# Fitting a minibinder to a DUF4488 protein

The target is a DUF4488 domain-containing protein from Flavobacteriales, and the sequence used may be one domain of it. Its site combines strands bearing aromatic and aliphatic side chains, a helix along one side, and several loops.

Target sequence: MKKTIYFFTILLITLSSCSSDNDSSLNSKILINPPNWIQGKWLLEGGSAVGESGWSFTNNDFIIILANTEMSQRELFESLLNNGGEVSTSDVSTENSYSVTLNSPQGITVIYSFTKVSNTKITWDRISNSIYNKQ

The starting design has 74 residues and meets the site with two helices.

Starting sequence: NEEEEEEEEEEEEEVKKVYKGQIPILKEFLEILKVFLKLLKGSGDNSPKLRKRVKDYEAQIKVLEKAIKILEKQ

Structure prediction before any mutation:
């Protein structure tokens, strides 16, 4: 009498590879939506003592330009969030103003506010006499 | 050409005045970078990507501190 132990082949777990579509590149917790009028590159009027200095805005990011380097604020906030930080952002825009608020772990709040001076000039409200020219 | 030299001296003095006027802007960026450096260091993440970002912010802080020091001495 031959008993074939074929039930051990049943212990072969078929790996159902669920394609997990964890696309973290579209992080909805980071709300940075600059209005059309501020989108573009704005450099400090009169040149800068430290190389290029200013701001760049896209439809979903703002970027600090400092000493010829670019520091994406979306990338920064996503990094803090992805490392388990309680990070949130929000923005508010009008036809003449744009403001972005970062709320970070430890209760630190950072606010960036800009005012439209003309079609080609904005100011950074932290320094009320600052002028940045659209490129 | 004394007229050409005088015009160049006036342009240099105007540029220096503009750059000295930027000290408040540089100081505000310096404070912003220090806040972000504190946030990144406090995250508890030791990944290579985070270490590079910390290093980049530290380098930018040094650039700003040096620039402010130079401009304040003029």
């Amino acid at each position: 009498m031959k008993k074939t132990i074929y039930f051990f082949t049943i212990l072969l777990i078929t790996l159902s590879s669920c394609s997990s579509d964890n696309d973290s590149s579209l992080n909805s917790k980071i709300l940075i939506n600059p209005p059309n009028w501020i989108q573009g590159k704005w450099l400090l009027e009169g040149g800068s003592a430290v190389g290029e200095s200013g701001w760049s805005f896209t439809n979903n990011d703002f970027i600090i330009i400092l000493a010829n380097t670019e520091m994406s604020q979306r990338e920064l906030f996503e990094s803090l969030l992805n490392n388990g930080g309680e990070v949130s952002t929000s923005d508010v825009s009008t036809e003449n103003s744009y403001s972005v608020t970062l709320n970070s772990p430890q209760g630190i709040t950072v606010i960036y506010s800009f005012t439209k001076v003309s079609n080609t000039k904005i100011t950074w409200d932290r320094i009320s006499n600052s002028i940045y020219n659209k490129q | 050409n004394e007229e050409e030299e005088e015009e160049e001296e006036e342009e240099e003095e105007e540029v220096k005045k503009v750059y000295k006027g930027q000290i408040p802007i540089l100081k505000e960026f310096l404070e912003i970078l220090k806040v972000f450096l504190k946030l990144l260091k406090g995250s508890g993440d030791n990944s290579p990507k985070l270490r590079k970002r910390v290093k980049d912010y530290e380098a930018q802080i040094k650039v700003l501190e040096k620039a402010i020091k130079i401009l304040e001495k003029q």

Every structure here is predicted, and every verdict on binding is computed from those structures, not measured. Each mutant is built on the best design so far and compared with it. Mutations always refer to the binder.

## The first helix, by the target's loops and strands

The first mutant is Tyr19His + Gln22Met + Leu33Ile. Tyr19 rests on target Ser48 and Ala49, and Leu33 on target Met71. Gln22 touches target Leu44 and hydrogen-bonds to the backbone of Gly47 and Ala49. The combination is predicted to be very harmful. Ile33 adds target Leu66, but His19 finds no stable partner and Met22 cannot make the hydrogen bonds. A loosened hold on this loop may be responsible.

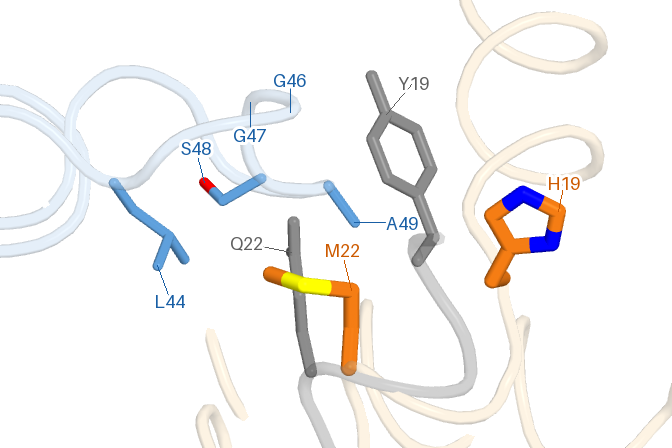
Gln22Met and Tyr19His by target Leu44 and Gly46 to Ala49, with old side chains in gray, new ones in orange and target residues in blue. Throughout, dashed lines are the polar contacts of just the one model drawn; only those that persist from model to model count as bonds in the text.

Ile25Tyr enlarges a residue lying against target Leu44 and Ile127. This is expected to hurt. The tyrosine keeps both partners and reaches target Tyr132, so the contacts do not explain the loss; the ring may fit poorly.

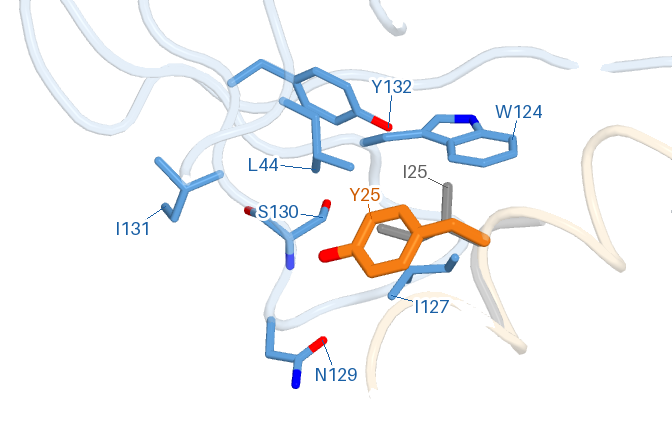
Ile25Tyr among target Leu44, Trp124, Ile127 and Tyr132.

Glu28Pro replaces a residue that touches target Trp124 and Ile127 and forms a salt bridge with Arg126. By the model, this mutant is far less likely to bind. The bridge and the Ile127 contact vanish. Proline also lacks the backbone NH that a helix needs, which probably matters more.

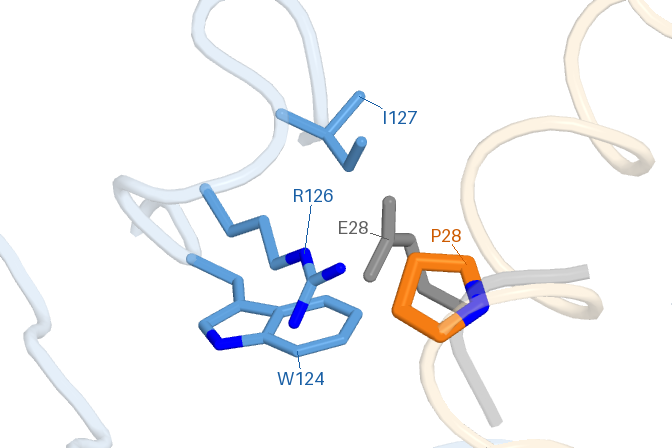
Glu28Pro beside target Trp124, Arg126 and Ile127.

Tyr19Ile + Phe29Leu alters the contact with target Ser48 and Ala49 and shrinks a ring lying on target Trp55, Ile64, Leu66 and Trp124. The pair is predicted to be harmless, though no improvement. Ile19 only grazes Ala49, and Leu29 keeps just the two tryptophans. Neither original ring seems essential.

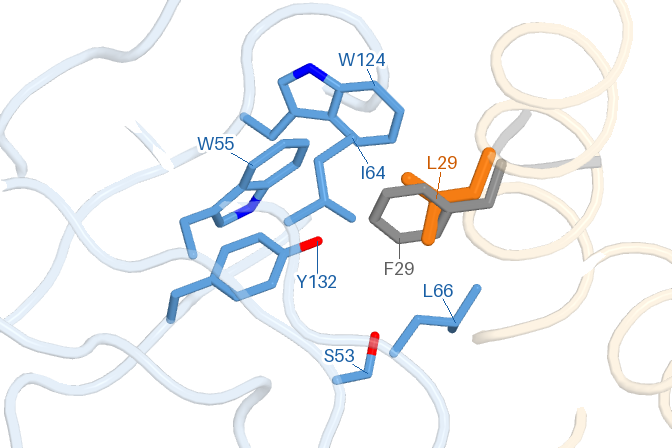
Phe29Leu near target Trp55, Ile64, Leu66 and Trp124.

Glu28Trp + Phe29Val + Leu39Val revisits the salt bridge and the Phe29 ring, and trims a leucine touching target Leu80 and Ser104. The model expects this to hurt. Trp28 keeps its neighbors without the bridge, Val29 retains target Leu66 and Trp124, and Val39 adds target Gln106. Losing the polar link to Arg126 may contribute, but no mutation is isolated.

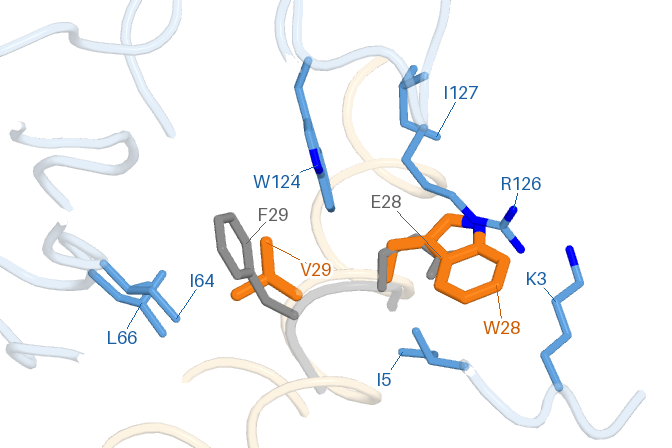
Phe29Val and Glu28Trp near target Leu66, Trp124, Arg126 and Ile127.

## The second helix and the faces of the first

Gln60Leu changes a second-helix residue that hydrogen-bonds to target Thr69. It is predicted to be helpful, and it joins the best design so far. Leu60 lies against both Thr69 and Met71. Covering their nonpolar atoms probably repays more than a hydrogen bond that must compete with water.

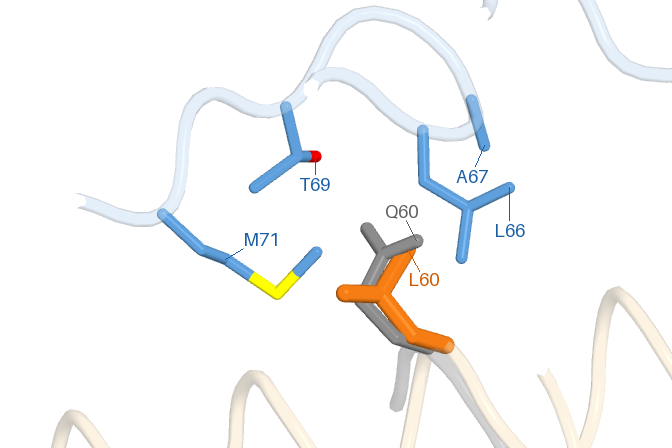
Gln60Leu near target Leu66, Ala67, Thr69 and Met71.

Next comes Gln22Met + Leu26Met + Leu39Tyr. Gln22 bonds to the target loop, Leu26 touches target Val50, and Leu39 now meets target Leu80, Ser104, Gln106 and Ile108. Predicted binding becomes much less likely. The model cannot place this mutant reliably, so there are no new contacts to interpret.

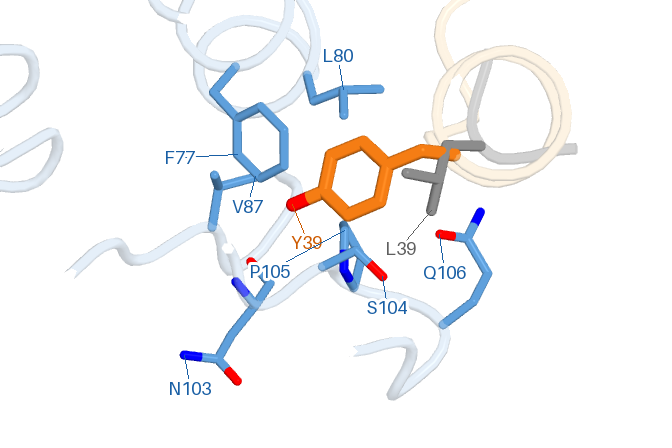
Leu39Tyr, overlaid on the earlier design's pose, near target Leu80, Val87, Ser104 and Pro105.

Glu28Gln removes the charge facing target Arg126. This is expected to make little difference. Gln28 hydrogen-bonds to the arginine and still touches target Trp124 and Ile127. A neutral polar partner apparently suffices, suggesting that proline cost more than a charge.

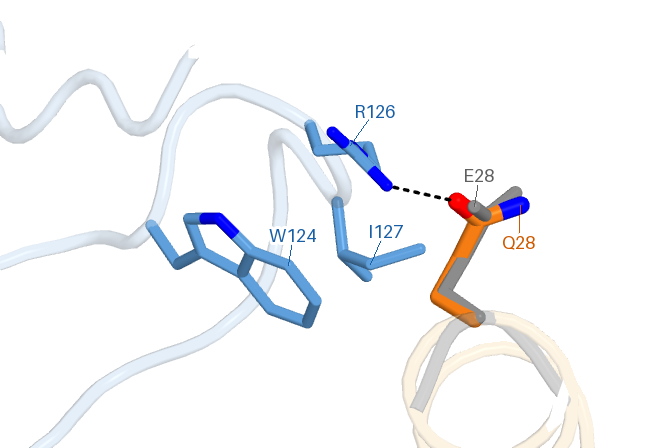
Glu28Gln by target Trp124, Arg126 and Ile127, with the old binder overlaid on the new pose.

Ile25Tyr + Leu64Val + Ala67Leu spans both helices. Ile25 touches target Leu44 and Ile127, Leu64 covers target Val50 and Leu66, and Ala67 just brushes Val50. The prediction is that this does great harm. The binder shifts: Tyr25 adds target Trp124 and Ser130, Val64 loses its hold, and Leu67 meets target Phe8, outside the site. Gln22 also loses its bond to target Ala49. Added bulk and lost packing may together unseat the helices.

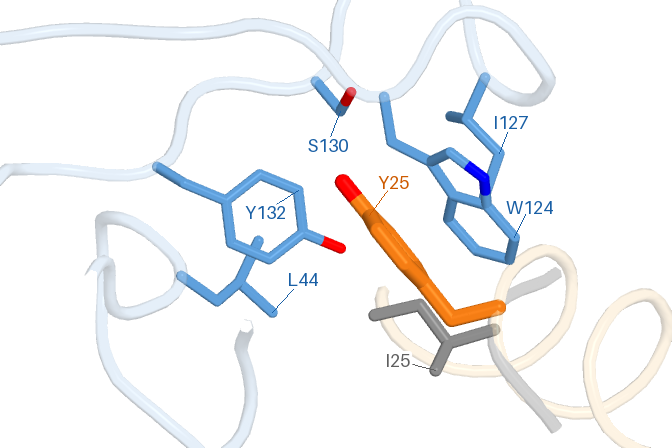
Ile25Tyr among target Leu44, Trp124, Ile127 and Ser130, with the old binder overlaid on the new pose.

## The target's helix and the neighboring strands

In Ser43Tyr + Arg53Tyr, the serine scarcely reaches target Asn83, while the arginine forms a salt bridge with target Glu75. The model finds this mutant more likely to bind, and both mutations are kept. Tyr43 lies on target Gly84 and Gly85, and Tyr53 on target Leu76. Glycines leave backbone exposed for a flat ring to cover, and binder Lys49 now contacts Glu75. Either tyrosine could supply the gain.

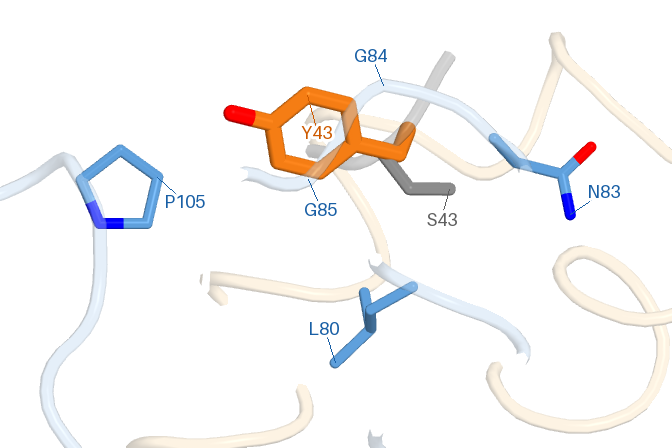
Ser43Tyr near target Leu80, Asn83, Gly84 and Gly85.

Ile32Glu puts a charge where isoleucine touches target Tyr112, Trp124 and Arg126. It is predicted to be harmless but brings no gain. Glu32 hydrogen-bonds to Tyr112 and forms a salt bridge with Arg126, which plausibly offsets the lost nonpolar packing.

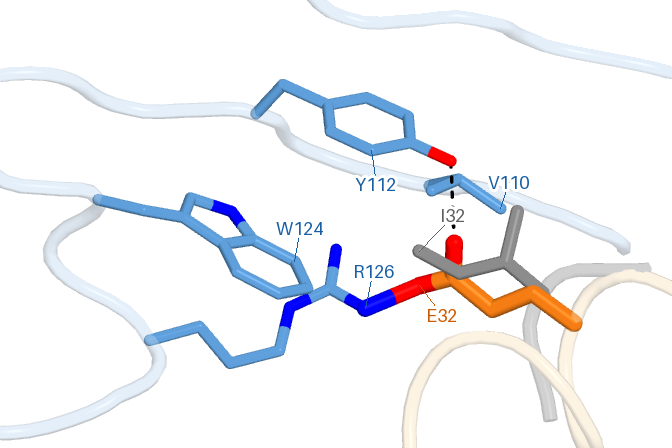
Ile32Glu among target Val110, Tyr112, Trp124 and Arg126.

Val18Tyr + Phe29Leu + Leu40Ile changes the residues on target Gly46, on the patch around Trp55, and on Leu76 and Leu80, respectively. Expected binding stays about level. Tyr18 hardly meets Gly46, Leu29 again keeps the tryptophans, and Ile40 retains only Leu76. Small gains elsewhere, including binder Tyr43 on target Leu80, may compensate.

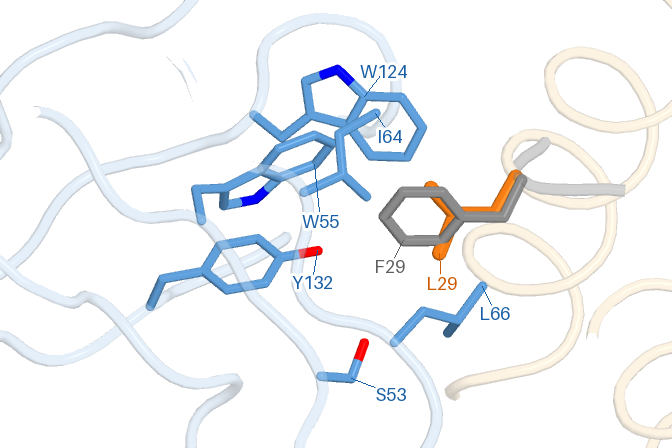
Phe29Leu against target Trp55 and Trp124, with Ile64 and Leu66 nearby.

Asp56Lys reverses the charge of a residue with no lasting target contact. The model expects it neither to help nor to hurt, so Asp56 stays. Lys56 reaches target Thr69 and hydrogen-bonds to the backbone of Glu70, but such contacts from a flexible side chain may be worth little.

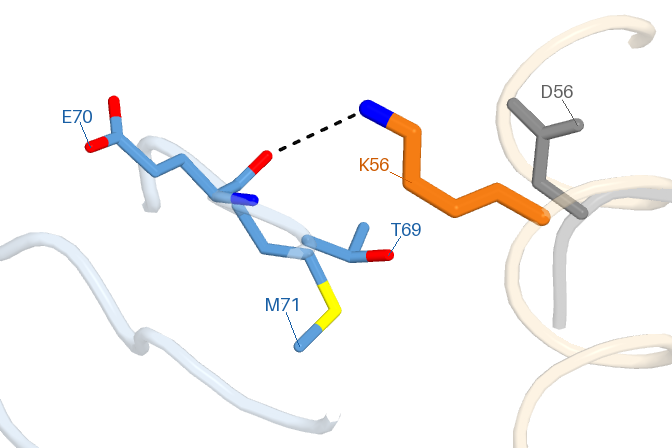
Asp56Lys beside target Thr69, Glu70 and Met71.

## Along the length of the first helix

Ile25Leu + Ile32Val + Tyr43Asn alters two isoleucines flanking target Trp124 and the ring covering target Gly84 and Gly85. This is predicted to be harmful. Leu25 keeps its partners, but Val32 loses Trp124, and Asn43 leaves the glycines for target Leu80. The two smaller side chains are the likelier causes.

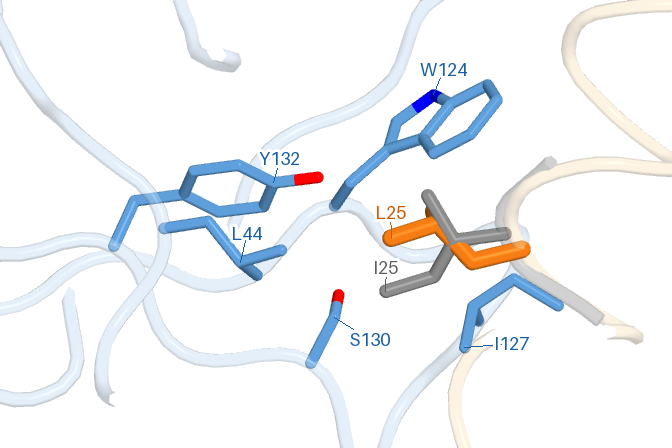
Ile25Leu among target Leu44, Trp124, Ile127 and Ser130.

Phe29Asn + Val35Trp + Leu39Phe follows. Phe29 sits on the patch around target Trp55, Val35 only skims target Ile108 and Val110, and Leu39 now touches just target Leu80. The set is expected to help, and all three are carried forward. Trp35 lies on Ile108 and hydrogen-bonds to the backbone of target Thr109. Phe39 spreads across target Leu80, Val87, Ser104, Pro105 and Ile108, while Asn29 keeps only target Leu66 and Trp124. The rings probably fill underused space, and the asparagine may merely be tolerated.

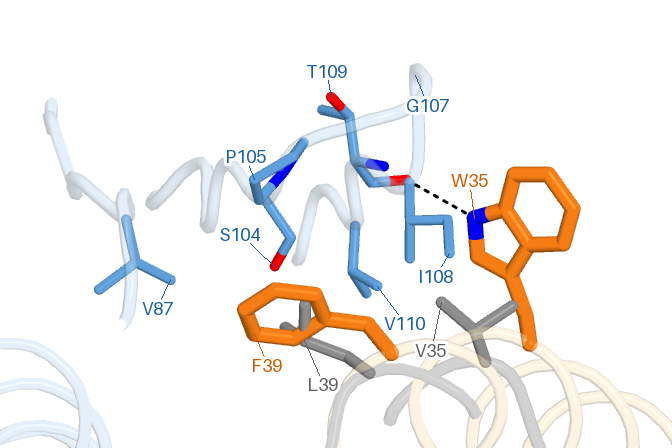
Leu39Phe and Val35Trp by target Val87, Ser104, Pro105, Ile108 and Thr109.

Gln22Leu + Trp35Tyr replaces two residues that bond to target backbone, at Gly47 and Ala49 and at Thr109. By the model, the result is less likely to bind. Tyr35 preserves the Thr109 bond and adds target Val110, whereas Leu22 touches target Leu44, Gly46 and Gly47 without hydrogen bonds. That points toward position 22, although it is never changed alone.

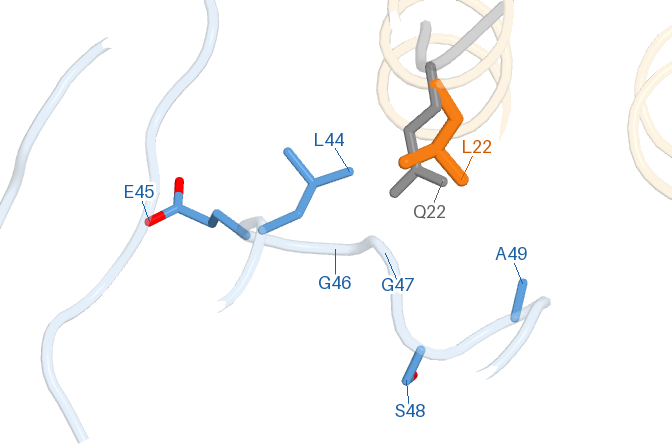
Gln22Leu beside target Leu44 and Glu45 to Ala49.

## The whole interface

The best design overall carries Phe29Asn + Val35Trp + Leu39Phe + Ser43Tyr + Arg53Tyr + Gln60Leu. The model is confident of its interface and finds it far more likely to bind than the starting design.

Final sequence: NEEEEEEEEEEEEEVKKVYKGQIPILKENLEILKWFLKFLKGYGDNSPKLRKYVKDYEALIKVLEKAIKILEKQ

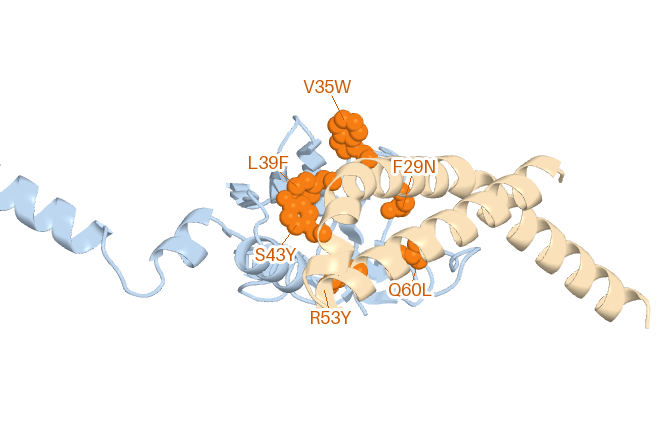
The final complex, with the target in pale blue, the binder in pale orange and side chains that differ from the start as orange spheres.

The predictions favor aromatic residues at binder positions 35, 39, 43 and 53, covering the target from Ile108 across the glycine loop to Leu76, although these arrive in groups. They favor leucine at 60 against target Thr69 and Met71, and keeping isoleucine at 25 and leucine at 64. They also favor Gln22 for bonding to the target's loop backbone, since every mutant lacking it fares worse. Facing target Arg126, position 28 accepts glutamate or glutamine, and position 32 isoleucine or glutamate. Position 29 does not need a ring.

The changes to avoid, by these predictions, are proline at 28, tyrosine at 25 and, less certainly, a nonpolar residue at 22 or shrinking 32 and 43 together.